Side-chain substitutions in a minibinder against Legionella BarA

A phenylalanine presents its ring from a helix of the target, the signal transduction histidine-protein kinase BarA of Legionella, in a site that also includes aliphatic, polar and charged residues. The binder is an 82-residue miniprotein that meets this site with its first two helices. All structures here are computed, and every statement about binding is inferred from them without any measurement.

The target sequence, which may represent a single domain, is: MSTAKKNILILIVEDNTIAARTAKFIFEMLGCQVEIIENGDNAVDMAKINHYDAICMDIGLPTISGIQACSMIREYEAKNNLHSVPIIAVTGNCSPHEIEEYIAVGMQEVIAKPLTKEKAEHLLSFCRE

The starting binder sequence is: SFGEDAKALAALIKLIIEIVEEMQRNGIHHPSEESRAILELLLQMVLDMIEELERRELTEEEKRILARYRGQHETLKEFLAQ

Computed backbone of the complex, before any changes:
């Protein structure tokens, strides 16, 4: 009998193909299952349909921003009395004020690009133990 | 084990090669700043994994395997530096 950490399902929301493939490789190397989606509208839809252990959300998404996507997911969770999925913002350069904004909208944490193995390991600490 | 870690290393090298080949097929000769930073991160991960394995007690075959991966790493690094 072993702990259940090996069944973690991660949603990666990222429109840069190289960044998405790299993140997928890293999380899979850490034993996770990974799904990739390229835009915020579809990310909200997927979060409503599937149970993800964490969402790795690029802020600079086309169509709707990662902030808007996070807000919509949080509203859905509250309306349906669901637990809050960990949503981790992944972004380039951002100010302390921007970080406060991301946390205020309901993001668990903000990670600066690039997404390294060490940062992915840290993200997994928010998943079920 | 060496076998599991070497398999992970080979998969990482394969990912880098696939990305570079896809870029070339699409006529991308100068990757974006973000893409270059990611490729450099991946190459550093390869080097770190090689160096960690080299610190172990290795058979002669295992040493040859790592030498091959180190050669591939050097080739990719030189390619991206140009």
């Amino acid at each position: 009998m072993s702990t259940a950490k090996k069944n973690i399902l991660i949603l990666i929301v990222e429109d840069n193909t190289i960044a998405a493939r790299t993140a997928k490789f890293i999380f899979e190397m850490l034993g996770c299952q990974v799904e990739i989606i390229e835009n915020g509208d579809n990310a909200v839809d997927m979060a409503k349909i599937n149970h993800y252990d964490a969402i790795c959300m690029d802020i600079g998404l086309p169509t709707i921003s990662g902030i808007q996507a996070c807000s919509m997911i949080r509203e859905y969770e509250a309306k349906n009395n669901l637990h809050s999925v960990p949503i981790i913002a992944v972004t380039g350069n951002c100010s302390p004020h921007e970080i406060e904004e991301y946390i205020a909208v309901g993001m668990q944490e903000v990670i600066a690009k690039p997404l390294t193995k060490e940062k992915a390991e840290h993200l997994l600490s928010f998943c079920r133990e | 084990s060496f076998g599991e870690d070497a398999k992970a290393l080979a998969a990482l090298i394969k990912l880098i090669i696939e990305i570079v080949e896809e870029m070339q097929r699409n006529g991308i000769h100068h990757p974006s700043e973000e893409s270059r930073a990611i490729l450099e991160l991946l190459l550093q991960m390869v080097l770190d994994m090689i160096e960690e394995l080299e610190r172990r007690e290795l058979t002669e075959e295992e040493k040859r395997i790592l030498a091959r991966y180190r050669g591939q790493h050097e080739t990719l690094k030189e390619f991206l530096a140009q």

Each design makes a substitution in the template, meaning the best binder so far, and is compared with it.

The first design makes Leu12→Val in binder helix 1, where the leucine rests against target Phe25. Relative to the template, this binder shows a loss of predicted affinity. Valine still touches Phe25, so the contacts do not explain the loss. Its branched β-carbon may suit the helix or the neighbouring ring less well. Leu12 is kept.

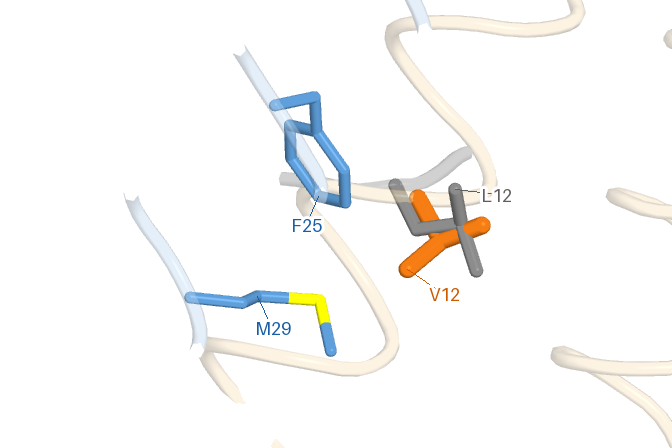
Leu12→Val is shown near target Phe25 and Met29, with the old side chain gray, the new one orange and target residues blue. In every panel, a dashed line is a polar contact in that particular model; the text counts only contacts that most of the models share.

Binder Ile19, also in helix 1, lies against target Ile18. The substitution Ile19→Met leaves predicted binding essentially unchanged. Methionine keeps that contact and also reaches target Arg21, suggesting that another nonpolar side chain can serve here but gains little from extra length. The template stays as it is.

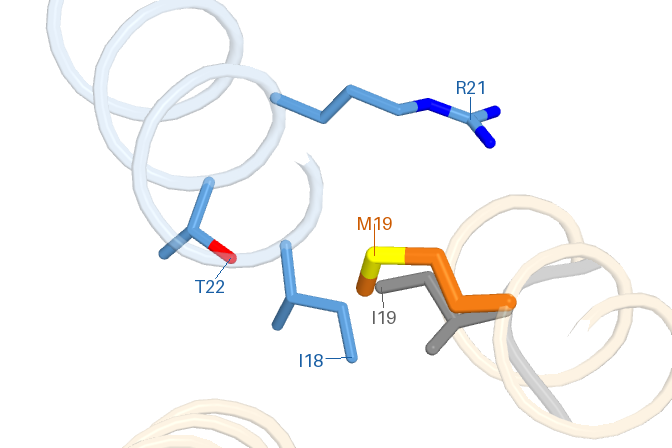
Ile19→Met is shown with target Ile18, Arg21 and Thr22.

In helix 2, Leu41→Lys replaces a binder leucine that contacts target Thr116. Predicted affinity goes down sharply, and the complex can no longer be modelled reliably. A plausible cause is that a charge, which is costly to shield from water, now occupies a nonpolar contact. Leu41 is retained.

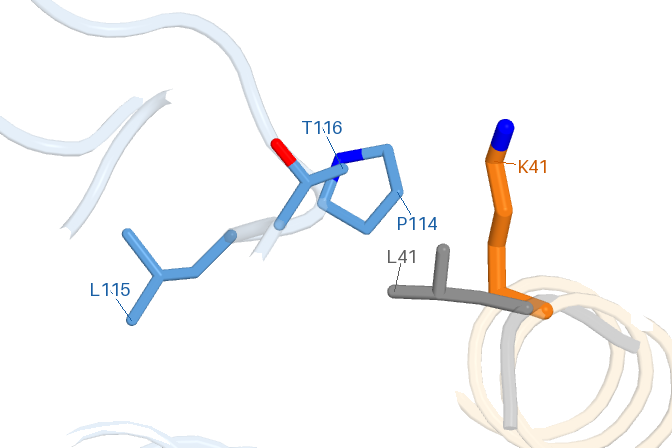
Leu41→Lys is shown with target Pro114, Leu115 and Thr116.

Ala11→Ile enlarges a helix 1 residue that only grazes target Phe25. The resulting binder shows lower computed affinity than the template. Isoleucine makes fuller contact with the ring, and binder Met45 now meets it too, so added contact evidently does not guarantee a gain. Bulk at this position may disturb how the helices settle around Phe25, and Ala11 is kept.

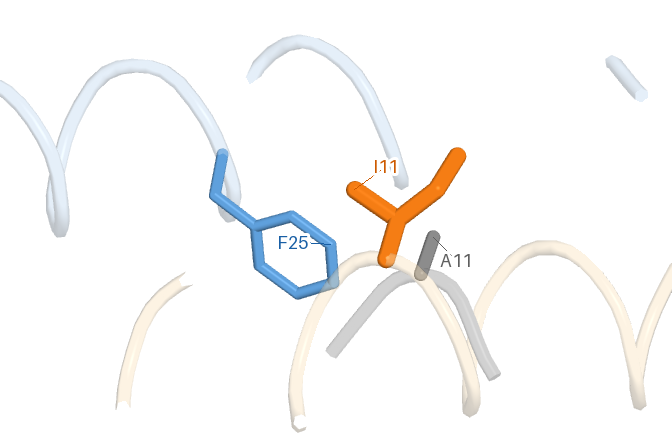
Ala11→Ile is shown with target Phe25.

Binder Glu34 in helix 2 forms a salt bridge with target Lys113 but also sits near the like charge of target Glu14. Glu34→Ser weakens predicted binding. Serine merely brushes target Asn16, and the lost salt bridge probably outweighs any relief from repulsion. The glutamate remains.

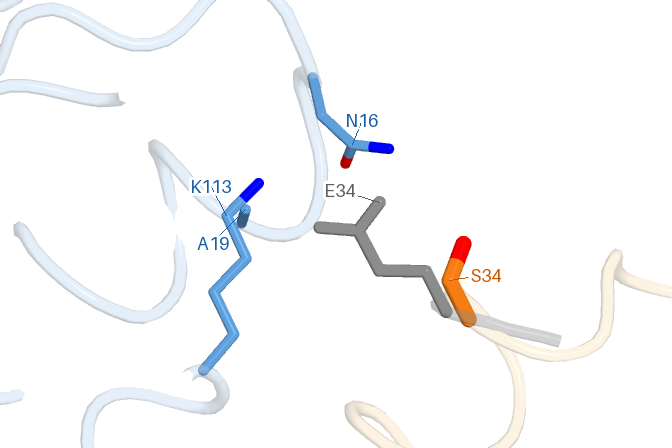
Glu34→Ser is shown with target Asn16, Ala19 and Lys113.

Glu22→Arg reverses the charge of a helix 1 residue that forms a salt bridge with target Arg21. Under this substitution, modelled affinity falls steeply, and no dependable binding arrangement emerges. Two arginines would face each other where opposite charges had paired, which likely accounts for the result. Glu22 stays.

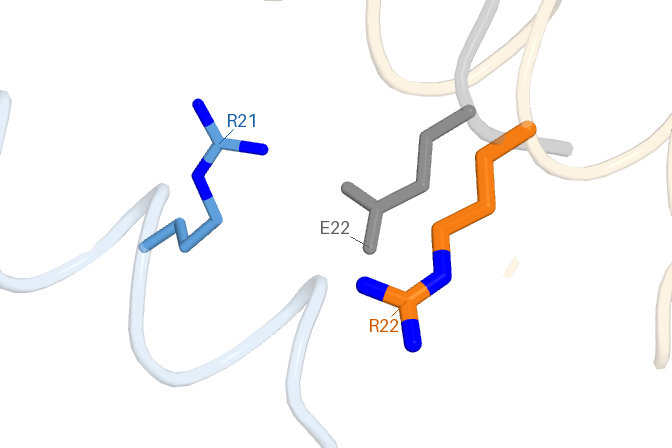
Glu22→Arg is shown with target Arg21.

Binder Ser35 in helix 2 lightly touches target Asn16 and Ile18. Compared with the template, the binder carrying Ser35→Lys shows a large loss of predicted affinity. Its placement on the target becomes uncertain, perhaps because a long, charged side chain cannot fit where serine does. Ser35 is retained.

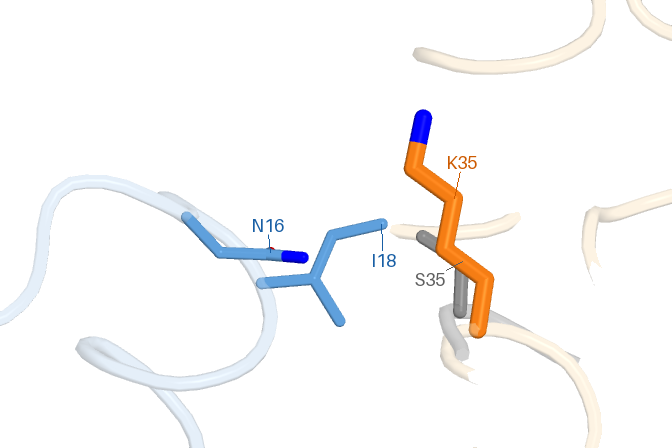
Ser35→Lys is shown with target Asn16 and Ile18.

Leu12→Ala shortens the helix 1 side chain that rests against target Phe25. The substitution strengthens predicted binding. Alanine still contacts the ring and may let the helix sit more comfortably against it. Since valine is also smaller than leucine yet fares worse, size alone is not the explanation, and alanine's unbranched shape and strong helix preference may matter. This design becomes the template.

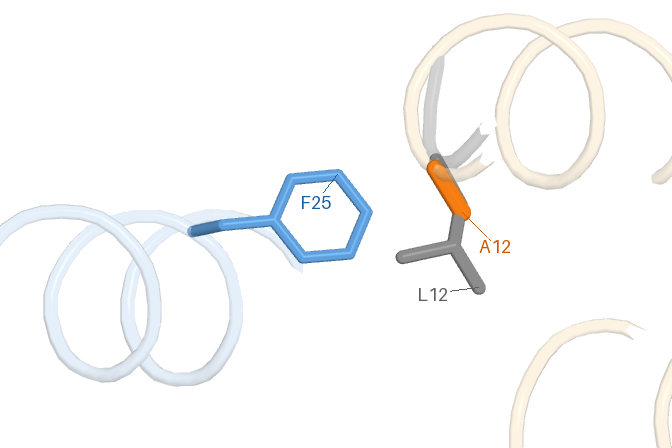
Leu12→Ala is shown with target Phe25.

Glu34→Ser is now made in the Ala12 template, where the binder glutamate still pairs with target Lys113 and lies near target Glu14. Predicted affinity goes down. Serine makes no lasting contact with the target, and the same result in both backgrounds supports the inference that the salt bridge is worth keeping. Glu34 is kept.

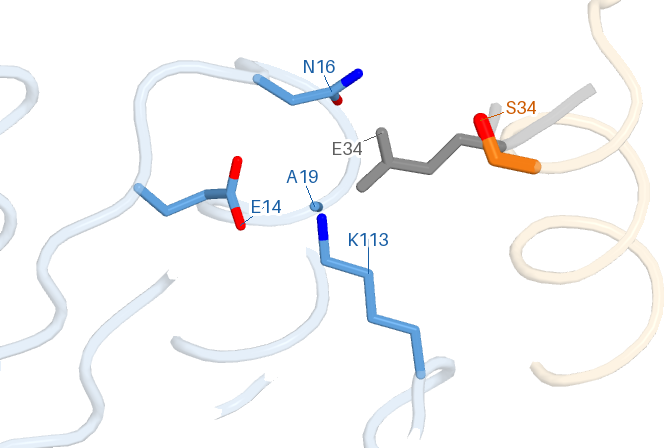
Glu34→Ser is shown with target Glu14, Asn16, Ala19 and Lys113.

Near the start of binder helix 1, Ala8→Ile replaces a residue in marginal contact with target Phe25. This binder shows a gain in predicted affinity over the template. Isoleucine reaches target Met29, probably extending the nonpolar interface to a side chain that alanine is too short to cover. Ile8 joins Ala12 in the template.

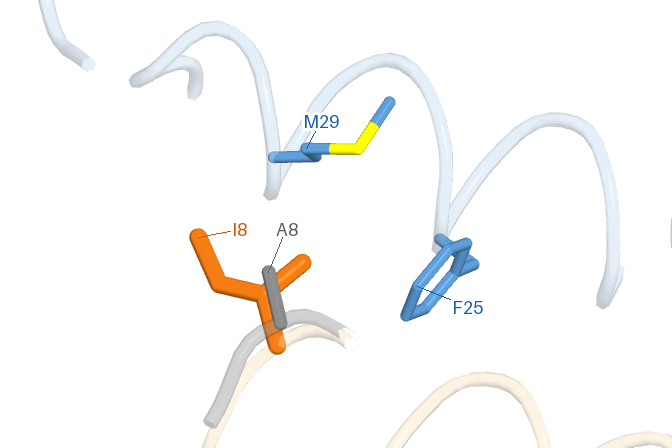
Ala8→Ile is shown with target Phe25 and Met29.

Ala11→Gly removes the binder methyl group that skims target Phe25. The substitution leaves computed binding about the same. Glycine stays in faint contact with the ring, while binder Glu34 gains a hydrogen bond to target Asn16. Together with the isoleucine result, this suggests that position 11 contributes little directly and is best left small. Ala11 remains.

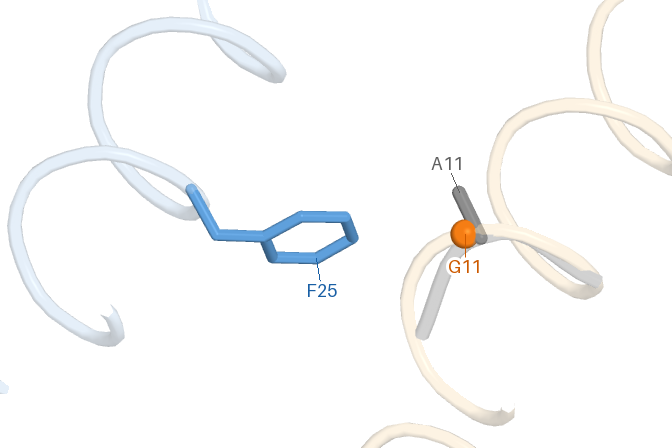
Ala11→Gly is shown with target Phe25.

Ile19→Glu introduces an acid where binder helix 1 meets target Ile18. Expected affinity drops sharply. Glutamate still touches Ile18, and binder Leu15 and Glu34 gain contacts with target Ile18 and Asn16, respectively, but the salt bridge from binder Glu22 to target Arg21 is lost. Unlike methionine, glutamate puts a charge against a nonpolar residue, and it may also unsettle the neighbouring charge pair. Ile19 is retained.

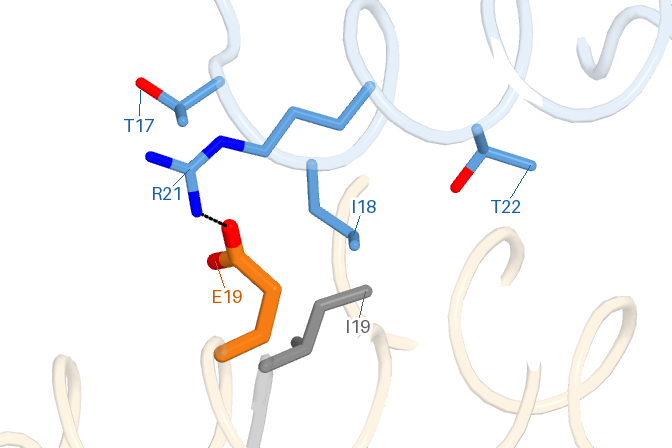
Ile19→Glu is shown with target Thr17, Ile18, Arg21 and Thr22.

In the current template, Met45 of binder helix 2 lies against target Ile26 and Met29. The binder carrying Met45→Tyr shows a loss of predicted affinity. Tyrosine keeps Met29 and reaches target Lys117 but gives up Ile26, and binder Glu34 no longer nestles against target Lys113. The rigid ring probably follows this surface less well than flexible methionine does. Met45 stays.

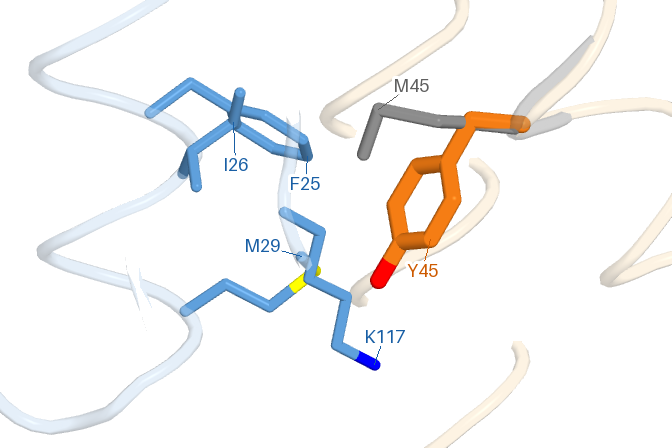
Met45→Tyr is shown with target Phe25, Ile26, Met29 and Lys117.

Ile38→Asn puts a polar amide in binder helix 2, where isoleucine contacts target Ile18, Ala19 and Thr22. The substitution strengthens modelled binding. Asparagine keeps Ala19 and Thr22 but releases Ile18. Binder Ser35 now lies against Ile18 and hydrogen-bonds to target Asn16, which binder Glu34 also contacts. The benefit may therefore be indirect, with asparagine letting this part of the helix seat more closely. Asn38 is carried forward.

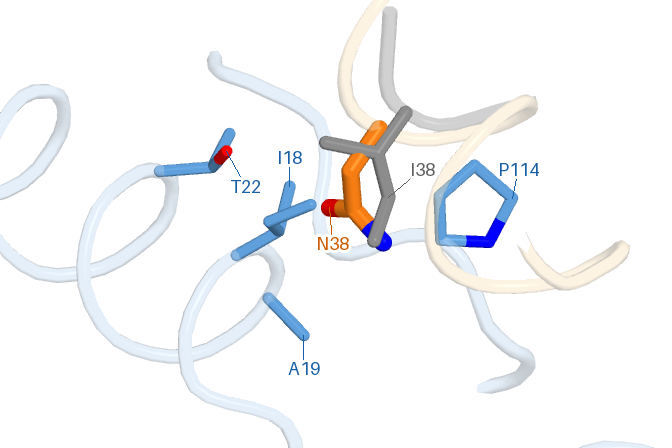
Ile38→Asn is shown with target Ile18, Ala19, Thr22 and Pro114.

Asn38→Thr exchanges the binder amide that contacts target Ala19 and Thr22 for another polar group. Predicted affinity goes down. Threonine touches Ile18 and Thr22 but not Ala19, and binder Ser35 loses its contact with Ile18. Polarity alone is thus insufficient. Threonine and isoleucine are both β-branched, and that shape may keep Ser35 from settling against the target. Asn38 is kept.

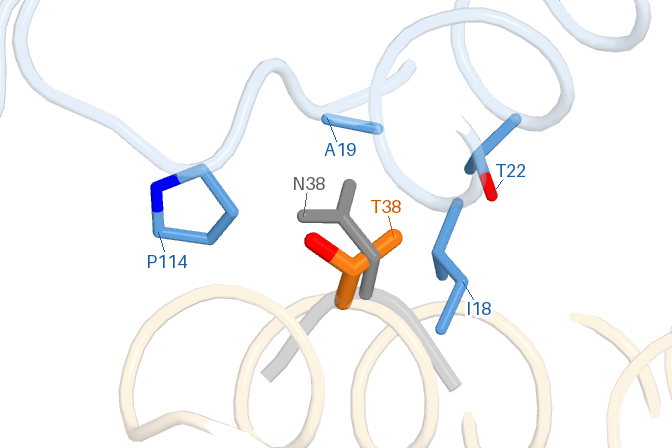
Asn38→Thr is shown with target Ile18, Ala19, Thr22 and Pro114.

Binder Leu42, a turn further along helix 2, sits against target Thr22. Compared with the template, the binder carrying Leu42→Asn shows a large loss of predicted affinity, and the model gives no trustworthy placement for it. The shorter amide probably removes nonpolar packing without finding a hydrogen-bond partner, so the residue that suits position 38 does not transfer here. Leu42 is retained.

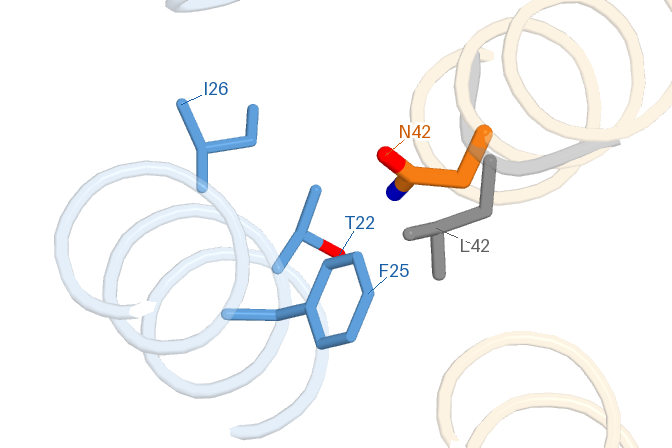
Leu42→Asn, overlaid on the template's pose, is shown with target Thr22, Phe25 and Ile26.

The best design overall combines Leu12→Ala, Ala8→Ile and Ile38→Asn. It is predicted to bind far better than the starting binder, and its interface is modelled with confidence.

Its sequence is: SFGEDAKILAAAIKLIIEIVEEMQRNGIHHPSEESRANLELLLQMVLDMIEELERRELTEEEKRILARYRGQHETLKEFLAQ

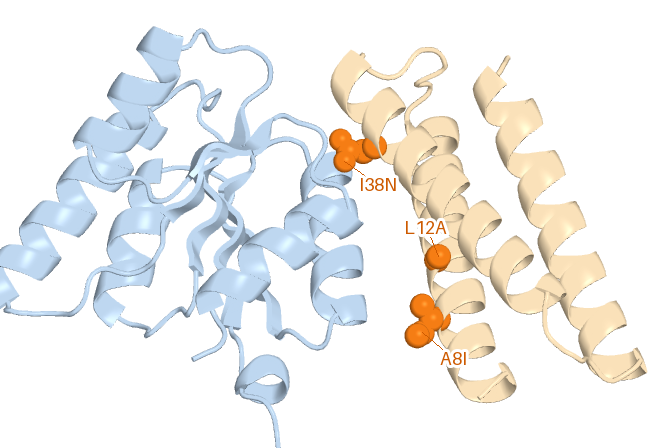
The final complex is shown with the target pale blue, the binder pale orange and the side chains that differ from the start as orange spheres.

The predictions favor a binder that covers the target's helical face with nonpolar side chains of well-matched size. Around target Phe25, Ile26 and Met29, this means isoleucine at binder position 8, small residues at 11 and 12, and flexible methionine at 45. Leu15 also contacts Phe25, and Leu39 meets target Ile18, though neither is varied here. Position 19 takes isoleucine or methionine against target Ile18, while leucines at 41 and 42 cover target Thr116 and Thr22.

The favored polar contacts pair binder Glu22 with target Arg21, alongside the untested Glu18, and binder Glu34 with target Lys113, despite nearby target Glu14 and Asp58. Near target Asn16 and Ala19, the models prefer a small hydrogen-bonding serine at binder position 35 and asparagine at 38. They disfavor isoleucine at 11, valine at 12, glutamate at 19, arginine at 22, serine at 34, lysine at 35 or 41, β-branching at 38, asparagine at 42 and tyrosine at 45.